Biochemist: The target is a bacterial Ig-like domain-containing protein from a marine sediment metagenome, and the binder is a nanobody. Numbering is sequential along each chain.
Target sequence: MAITSNLAGPSFQDAPAWERIVTQIWATGDGHAEQSQTVNINGILQKIVLKASSVTGNPTVTLTIDDNGDNEIFNSGAKADGATYTFSVYEPISGIMKIAVDPSADPGGSSQTLTVVITLRGIR
Starting binder sequence: QVQLVESGGGLVQAGGSLRLSCAASGITSDILMLGWYRQAPGKERELVAGIILVDGGTYYADSVKGRFTISRDNAKNTVYLQMNSLKPEDTAVYYCAAIMSLDSKKTYWGQGTQVTVSS

Here is the predicted structure of the unmutated complex.
Amino acid sequence: MAITSNLAGPSFQDAPAWERIVTQIWATGDGHAEQSQTVNINGILQKIVLKASSVTGNPTVTLTIDDNGDNEIFNSGAKADGATYTFSVYEPISGIMKIAVDPSADPGGSSQTLTVVITLRGIR
Amino acid sequence: QVQLVESGGGLVQAGGSLRLSCAASGITSDILMLGWYRQAPGKERELVAGIILVDGGTYYADSVKGRFTISRDNAKNTVYLQMNSLKPEDTAVYYCAAIMSLDSKKTYWGQGTQVTVSS
């Protein structure tokens, strides 16, 4: 009788990486109130990518991440619009994280959108 | 190149429904969102609804929440705007748009489709 492996799909050893994407949007005239979303993550956060679209109002965006105990575990500082920023971290995380983005100004211009895409990558 | 072709506009009485379609081609990885803008006479073009390509997340302007629904058929590369409970204030030219992830100033536009809601 031949022994058959059941490792056809991902395993902890073969697929340790994970990714989550969070998007937040402000349209011209929405103002710049902070927006937040929650994500459920278990693992070690190792990479954060913050991508903010270019808009006429030239806002900065500040990304913060709070853990399940409401402790701030990451703060990007103010980052100009129209660029992609990457951060290397090492944060063991478990449970519900709050992802918040605080723009400094309305997108401005005419019929524009400030789009902020946050990519979280890590291992479990 | 990105090309957007709208259809489905027309005349409808208040309380009625219309479904707009946008056939999209040439969508590249630098496009974040497909959406619908509208422009009433004498007003600026405003974002009405959007759908984020990577995760299907949606955005709605407050004036249309609960009445309009955006959806996407990935197989046809088509975006729909279902407009219910239409009001005369919804009268506008509706534009399909493709919004880039890094440059909102450089948005791709369709030619527009007229929606007229009679009272």
None of these binders has been made or tested; every structure and every effect on binding here is a computed prediction. Round one pairs L32Y in CDR1 with D103G in CDR3. L32 packs on the target's T115 and V117, while D103 only grazes the target's S53 and S54. Would the L32Y and D103G variant hurt the binder's grip on the target?

Structural biologist: Yes, it is predicted to weaken binding, and by a large margin, so the starting design stays as the template. The model no longer settles on a trustworthy placement for the binder, so there are no new contacts to read. One possible reason is that tyrosine, bulkier and more polar than leucine, suits the spot by T115 and V117 less well. The pair can't be separated.

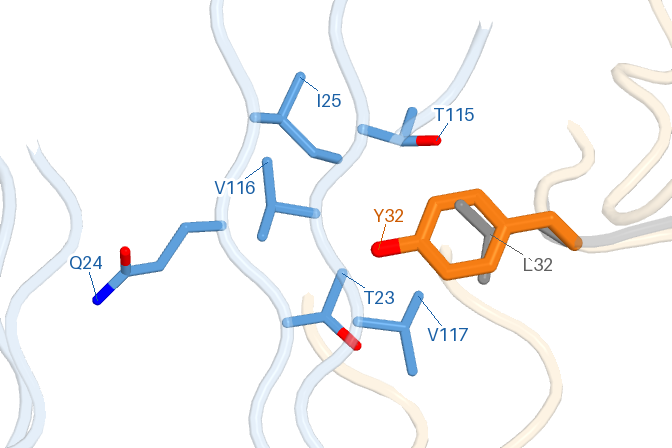
L32Y in close-up, laid onto the earlier design's pose, with the old side chain gray, the new one orange and target residues, including T115 and V117, blue. These views use one predicted model apiece and draw its polar contacts as dashes; the text follows the consensus of the predictions, so the two can differ.

Biochemist: Next, two CDR3 swaps together: I99R and L102F. I99 lies lightly against the target's T113 and T115. L102 packs on K51 and A83 of the target, and its backbone hydrogen-bonds with the backbone of S54. Explain what this pair does to the binding of the binder.

Structural biologist: It is predicted to impair binding severely, and the template is unchanged. Again the variant gets no dependable pose. R99 brings a long, charged side chain to a spot where a compact, greasy one sat beside two threonines, which may be hard to accommodate. F102 could contribute too.

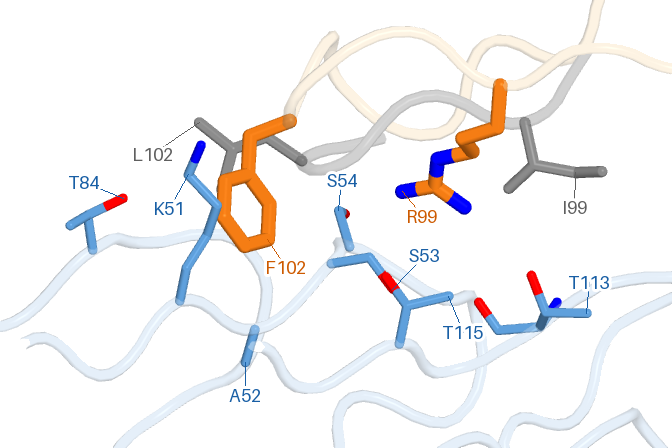
I99R and L102F, laid onto the earlier design's pose, near target residues K51, S54, T113 and T115.

Biochemist: Now D55R in CDR2 with L102N in CDR3. D55 makes only slight contact with the target's I21 and T23; L102 has the K51 and A83 packing and the S54 backbone bond already described. Determine whether binding rises after this pair of swaps.

Structural biologist: No, the prediction is that it falls, and far. The template stands. With no reliable interface modelled, the cause has to be inferred: N102 trades a greasy side chain for a polar one, which probably packs less well. R55 also reverses a charge, and its share of the loss is unknown.

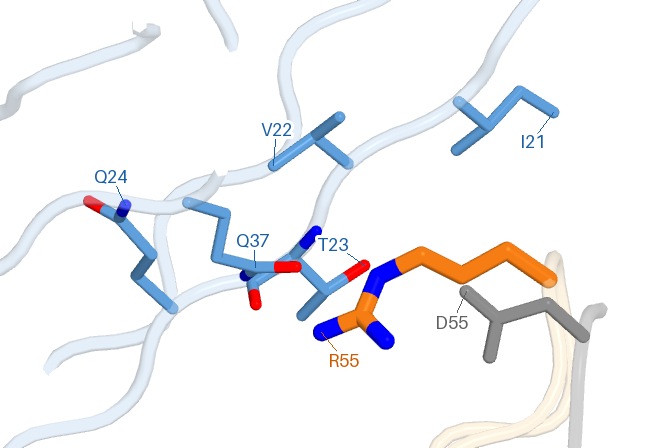
D55R, laid onto the earlier design's pose, near target residues I21, V22 and T23.

Biochemist: Two more in CDR3: D103Y and K105F. D103 just brushes S53 and S54 of the target, and K105 packs on V55 and Q112. Would this variant hurt the binder's grip on the target?

Structural biologist: Yes, weaker binding is expected. The drop is plain, though not among the largest, and the template is kept. The model can't place this variant with confidence either. Both swaps exchange a charged side chain for a large aromatic one, which may crowd this part of the loop, but the old contacts don't show which matters more.

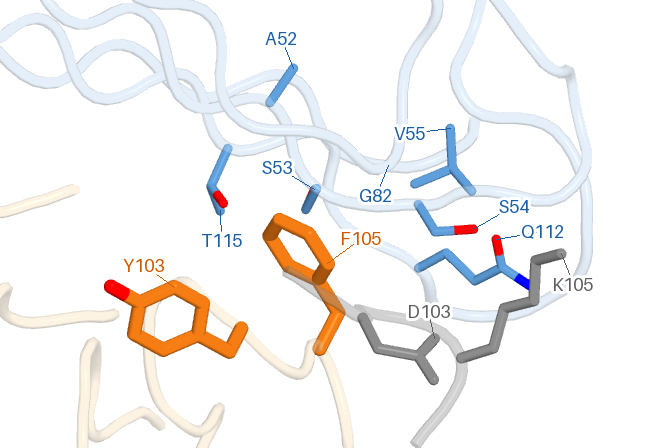
D103Y and K105F, laid onto the earlier design's pose, near target residues S53, S54, V55 and Q112.

Biochemist: A triple this time: V54F in CDR2, with L102E and K105N in CDR3. V54 packs on the target's I21, L102 on K51 and A83, and K105 on V55 and Q112. Explain what the triple does to binding.

Structural biologist: It is predicted to impair binding badly, so the template carries on unchanged. No credible pose comes out. E102 puts a charge where a greasy side chain had been packing, a likely handicap, though F54 and N105 also alter working contacts and none of the three is tested alone.

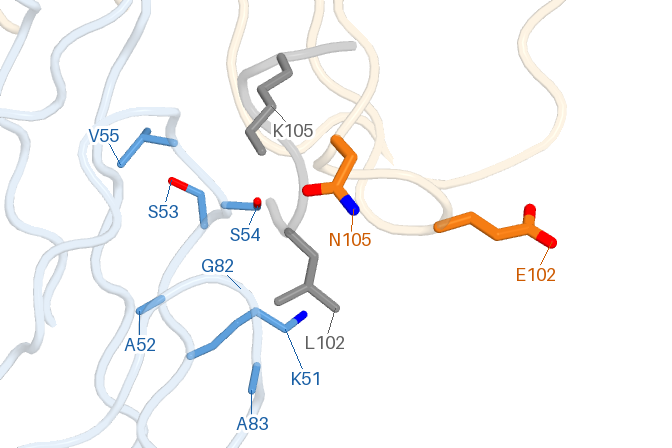
L102E and K105N, laid onto the earlier design's pose, near target residues K51, S54, V55 and A83.

Biochemist: Consider M33Y in CDR1 with Y59F in CDR2. Both old residues pack on the target's I25, and Y59 also hydrogen-bonds to D30. Determine whether binding rises after these swaps.

Structural biologist: No, it falls by a wide margin in the predictions, and neither swap is kept. The modelled complex is too uncertain to interpret directly. Phenylalanine lacks tyrosine's hydroxyl, so F59 probably gives up the hydrogen bond to D30. M33Y may do damage as well.

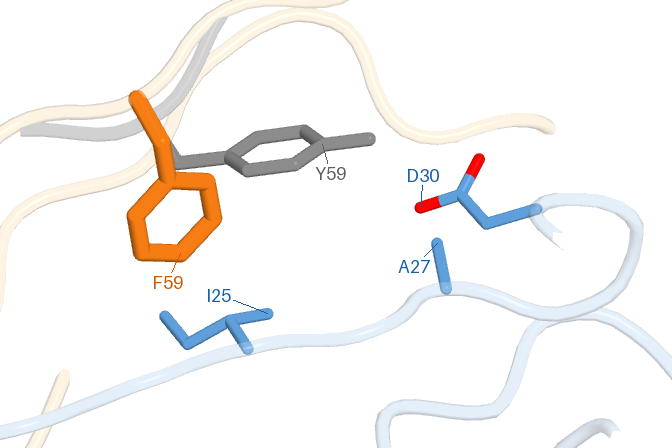
Y59F, laid onto the earlier design's pose, near target residues I25, A27 and D30.

Biochemist: D55S in CDR2 comes with S104P in CDR3. D55 has its slight touch on I21 and T23. S104 does more: a backbone-to-backbone hydrogen bond with the target's S54, a side-chain bond to the backbone of T113, and packing on T113. Would this variant hurt the binder's grip?

Structural biologist: Yes, much weaker binding is predicted, and the template holds. The variant has no pose worth reading. Proline is rigid and has no hydroxyl, so P104 likely disrupts the bonding that S104 provided. What S55 adds or costs remains hidden.

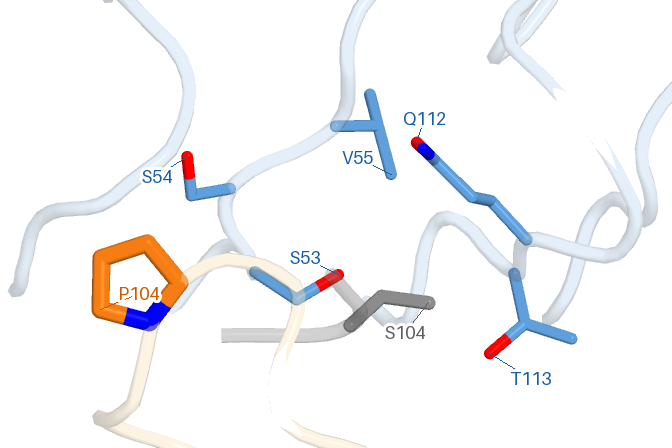
S104P, laid onto the earlier design's pose, near target residues S53, S54 and T113.

Biochemist: Another triple: Y59D in CDR2, with L102W and S104Y in CDR3. Y59 packs on I25 and bonds to D30; L102 packs on K51 and A83; S104 bonds to S54 and T113. Explain what these swaps do to the binding of the binder.

Structural biologist: They are predicted to impair it greatly, and the template doesn't move. The model finds no firm arrangement of the two chains. D59 would set a negative charge near the target's own D30, where repulsion is plausible. The two bulky CDR3 replacements could be just as harmful.

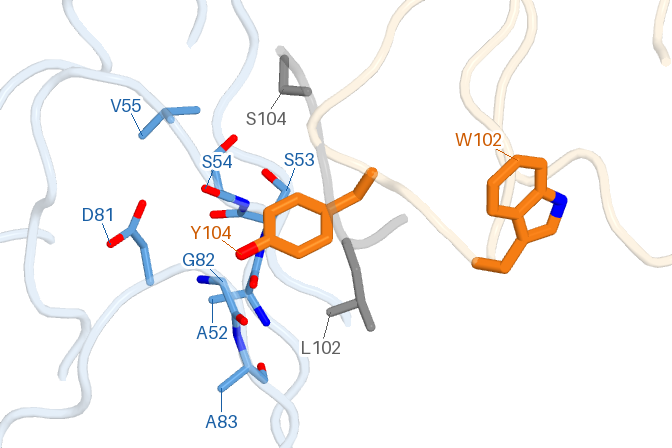
L102W and S104Y, laid onto the earlier design's pose, near target residues S53, S54 and A83.

Biochemist: L102I and D103Y, neighbours in CDR3. L102 packs on K51 and A83 and pairs with S54 through its backbone; D103 barely reaches S53 and S54. Determine whether binding rises after this pair.

Structural biologist: No, a steep fall is predicted, and both swaps are dropped. The pose is again unreliable. Isoleucine is close to leucine in size and greasiness, so the larger change, D103Y, is the likelier source of trouble, but this round alone can't prove it.

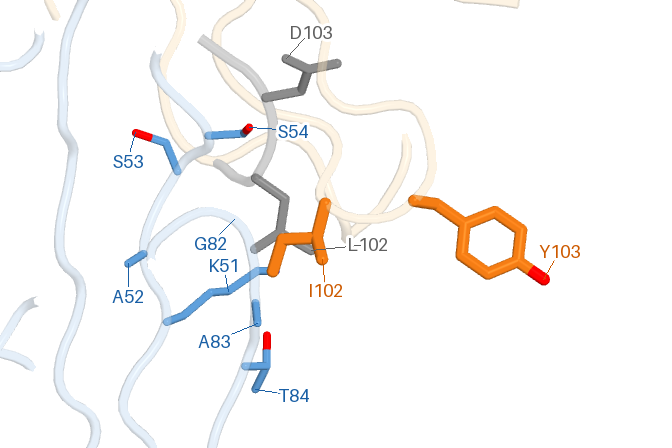
L102I and D103Y near target residues K51, S53, S54 and A83.

Biochemist: L102I returns, now with V54I in CDR2. V54 packs on I21 of the target, and L102 has the same contacts as before. Would this variant hurt the binder's grip on the target?

Structural biologist: No, it is predicted to improve it, by a clear step. Both swaps are carried forward into a new template. I54 still packs on I21. I102 still packs on K51 and keeps its backbone bond with S54, though its packing on A83 drops out. S104 gains a hydrogen bond to S53. The likely reason is that both positions stay greasy and similar in size; the credit belongs to the pair.

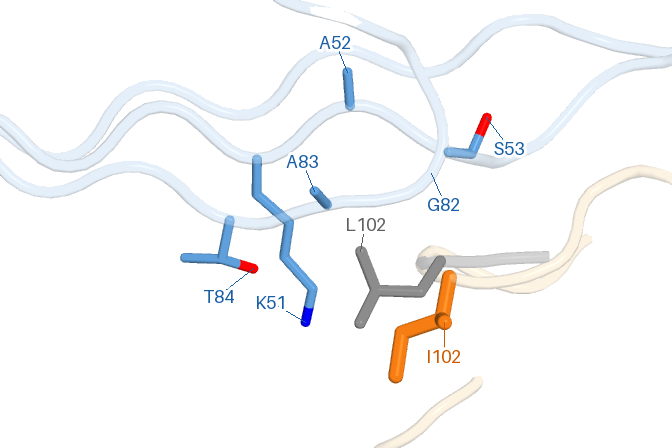
L102I near target residues K51, S53 and A83.

Biochemist: On that template, three swaps: D55N in CDR2, with I99Q and T107N in CDR3. D55 only skims I21 and T23, I99 packs on T113, and T107 has no steady contact with the target. Explain what the triple does to binding.

Structural biologist: It is predicted to enhance binding strongly, and all three swaps join the template. N55 now packs on I21 and T23, and its side chain bonds to T23 and to the backbone of I21. Q99 bonds to T113 and T115, and N107 to the backbone of S111. Some contacts lapse, including L32 on V117 and M33 on I25. Uncharged polar side chains probably suit this threonine- and serine-rich surface, though the round doesn't rank the three.

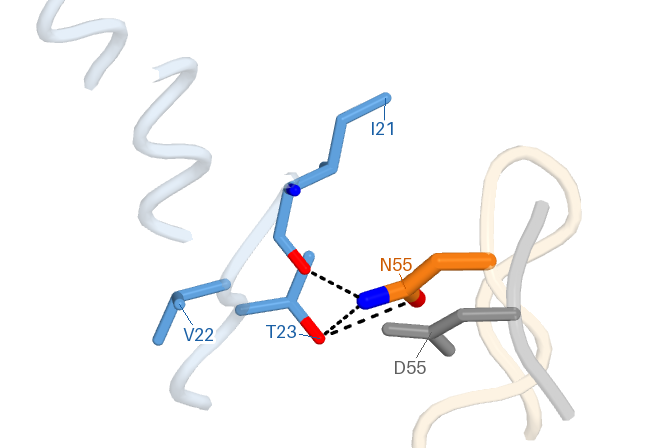
D55N near target residues I21, V22 and T23.

Biochemist: Next, L32D in CDR1 and I52G in CDR2. In this template L32 hardly touches the target, just brushing S53, while I52 packs on T23 and I25. Determine whether binding rises after these swaps.

Structural biologist: No, it is predicted to fall sharply, and the template is retained. No steady pose emerges. Glycine has no side chain to pack on T23 and I25, so I52G probably hurts. L32D adds a charge whose effect can't be separated.

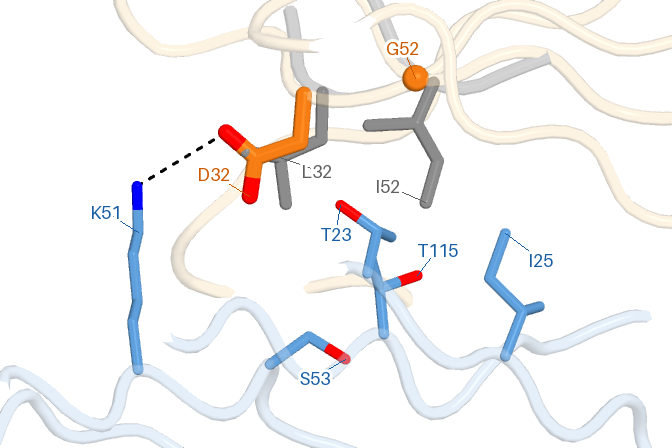
L32D and I52G near target residues T23, I25, S53 and T115.

Biochemist: I52 again, this time as I52V, together with K106D in CDR3. I52 packs on T23 and I25; K106 has no steady target contact. Would this variant hurt the binder's grip?

Structural biologist: No, tighter binding is predicted, a clear gain, and both swaps enter the template. V52 packs on the same T23 and I25, and D106 still makes no steady contact. So the contacts show why valine is tolerated, but not where the improvement comes from.

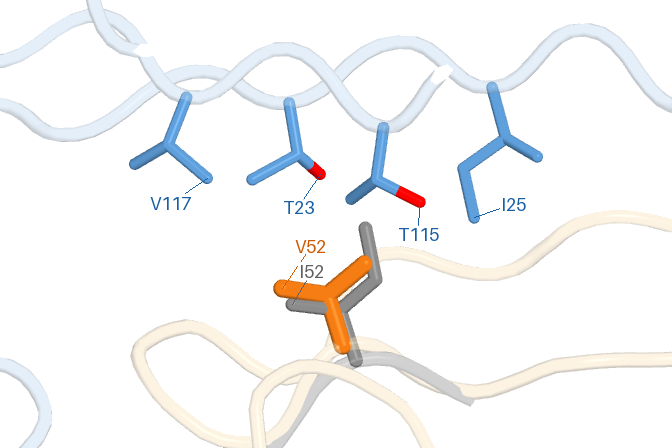
I52V near target residues T23, I25, T115 and V117.

Biochemist: Now M33Y in CDR1, I54M in CDR2 and Q99H in CDR3. M33 packs on I25 and T113, I54 on I21, and Q99 hydrogen-bonds to S53, T113 and T115. Explain what this triple does to the binding of the binder.

Structural biologist: It is predicted to impair binding heavily, so none of it is kept. The model offers no dependable interface. Histidine has a different shape and polarity from glutamine and may not replace its hydrogen bonds, but all three swaps disturb contacts that were in use.

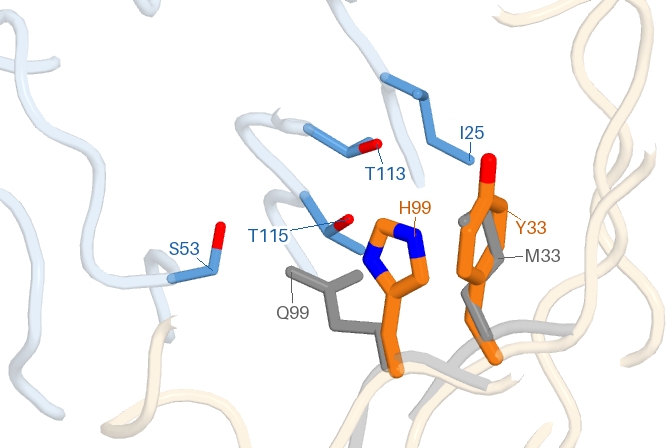
M33Y and Q99H near target residues I25, S53, T113 and T115.

Biochemist: G57S in CDR2 with I102Y in CDR3. G57 lies close to T23 without real contact. I102 packs on K51, A52, S53 and A83, and bonds with S54 through its backbone. Determine whether binding rises after this pair.

Structural biologist: No, it is predicted to stay flat, and the template is left as it is. S57 gains a hydrogen bond to T23, and K105 packs on Q112. Against that, Y102 has no steady target contact, and K105 loses its bond to S54. Gains and losses may roughly cancel.

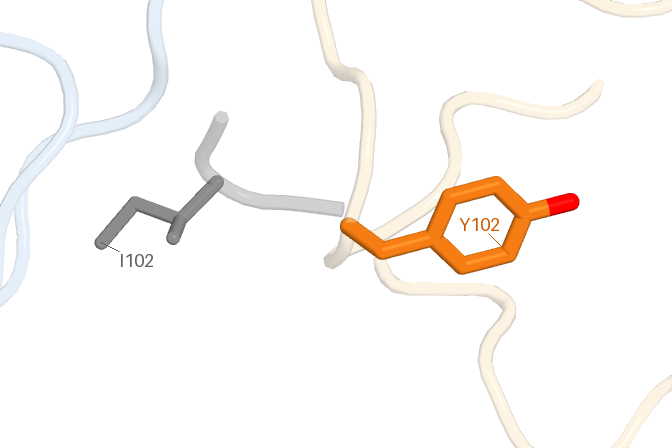
I102Y, with the old binder laid onto the new pose; no target residue is close enough to be drawn.

Biochemist: Which design finishes on top, and what does this target want from a binder?

Structural biologist: The best is the template from the I52V and K106D round. It also carries V54I, D55N, I99Q, L102I and T107N, and is predicted to bind far better than the start.
Final binder sequence: QVQLVESGGGLVQAGGSLRLSCAASGITSDILMLGWYRQAPGKERELVAGIVLINGGTYYADSVKGRFTISRDNAKNTVYLQMNSLKPEDTAVYYCAAQMSIDSKDNYWGQGTQVTVSS

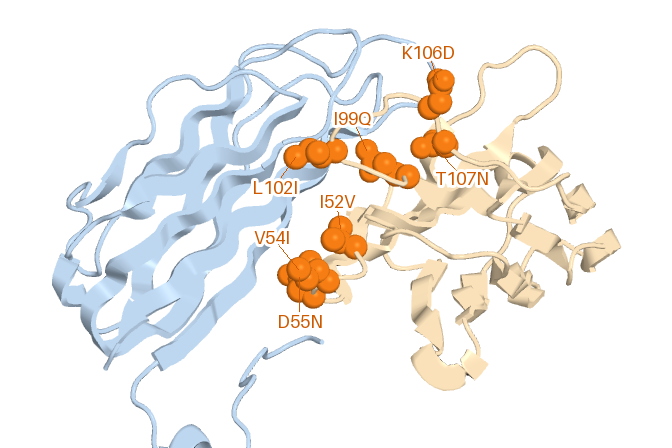
The whole final complex, target pale blue and binder pale orange, with side chains that differ from the start as orange spheres.

Biochemist: And the lessons by position?

Structural biologist: The predictions favor compact, greasy side chains in CDR2: V52 against T23 and I25, and I54 against I21. Glycine at 52, and phenylalanine or methionine at 54, appear only in losing combinations. Between them, N55 bonds to I21 and T23, whereas arginine and serine there came with losses.

In CDR3, Q99 suits the polar patch of S53, T113 and T115; arginine and histidine fared badly in company. N107 adds a bond to S111. Position 102 does well with isoleucine, while phenylalanine, tryptophan, asparagine and glutamate all sit in failed variants. Tyrosine there was neutral beside G57S, so the rule isn't absolute.

It looks wise to keep Y59 for I25 and D30, M33 for I25 and T113, S104, and K105 beside S54 and V55. D103 is best left alone too, though its few contacts don't explain why. Keep L32 as well: tyrosine and aspartate both came with large losses. The main things to avoid are new charge or bulk at the packed positions, and proline at 104. Since every round combined swaps, these remain leanings, not proofs.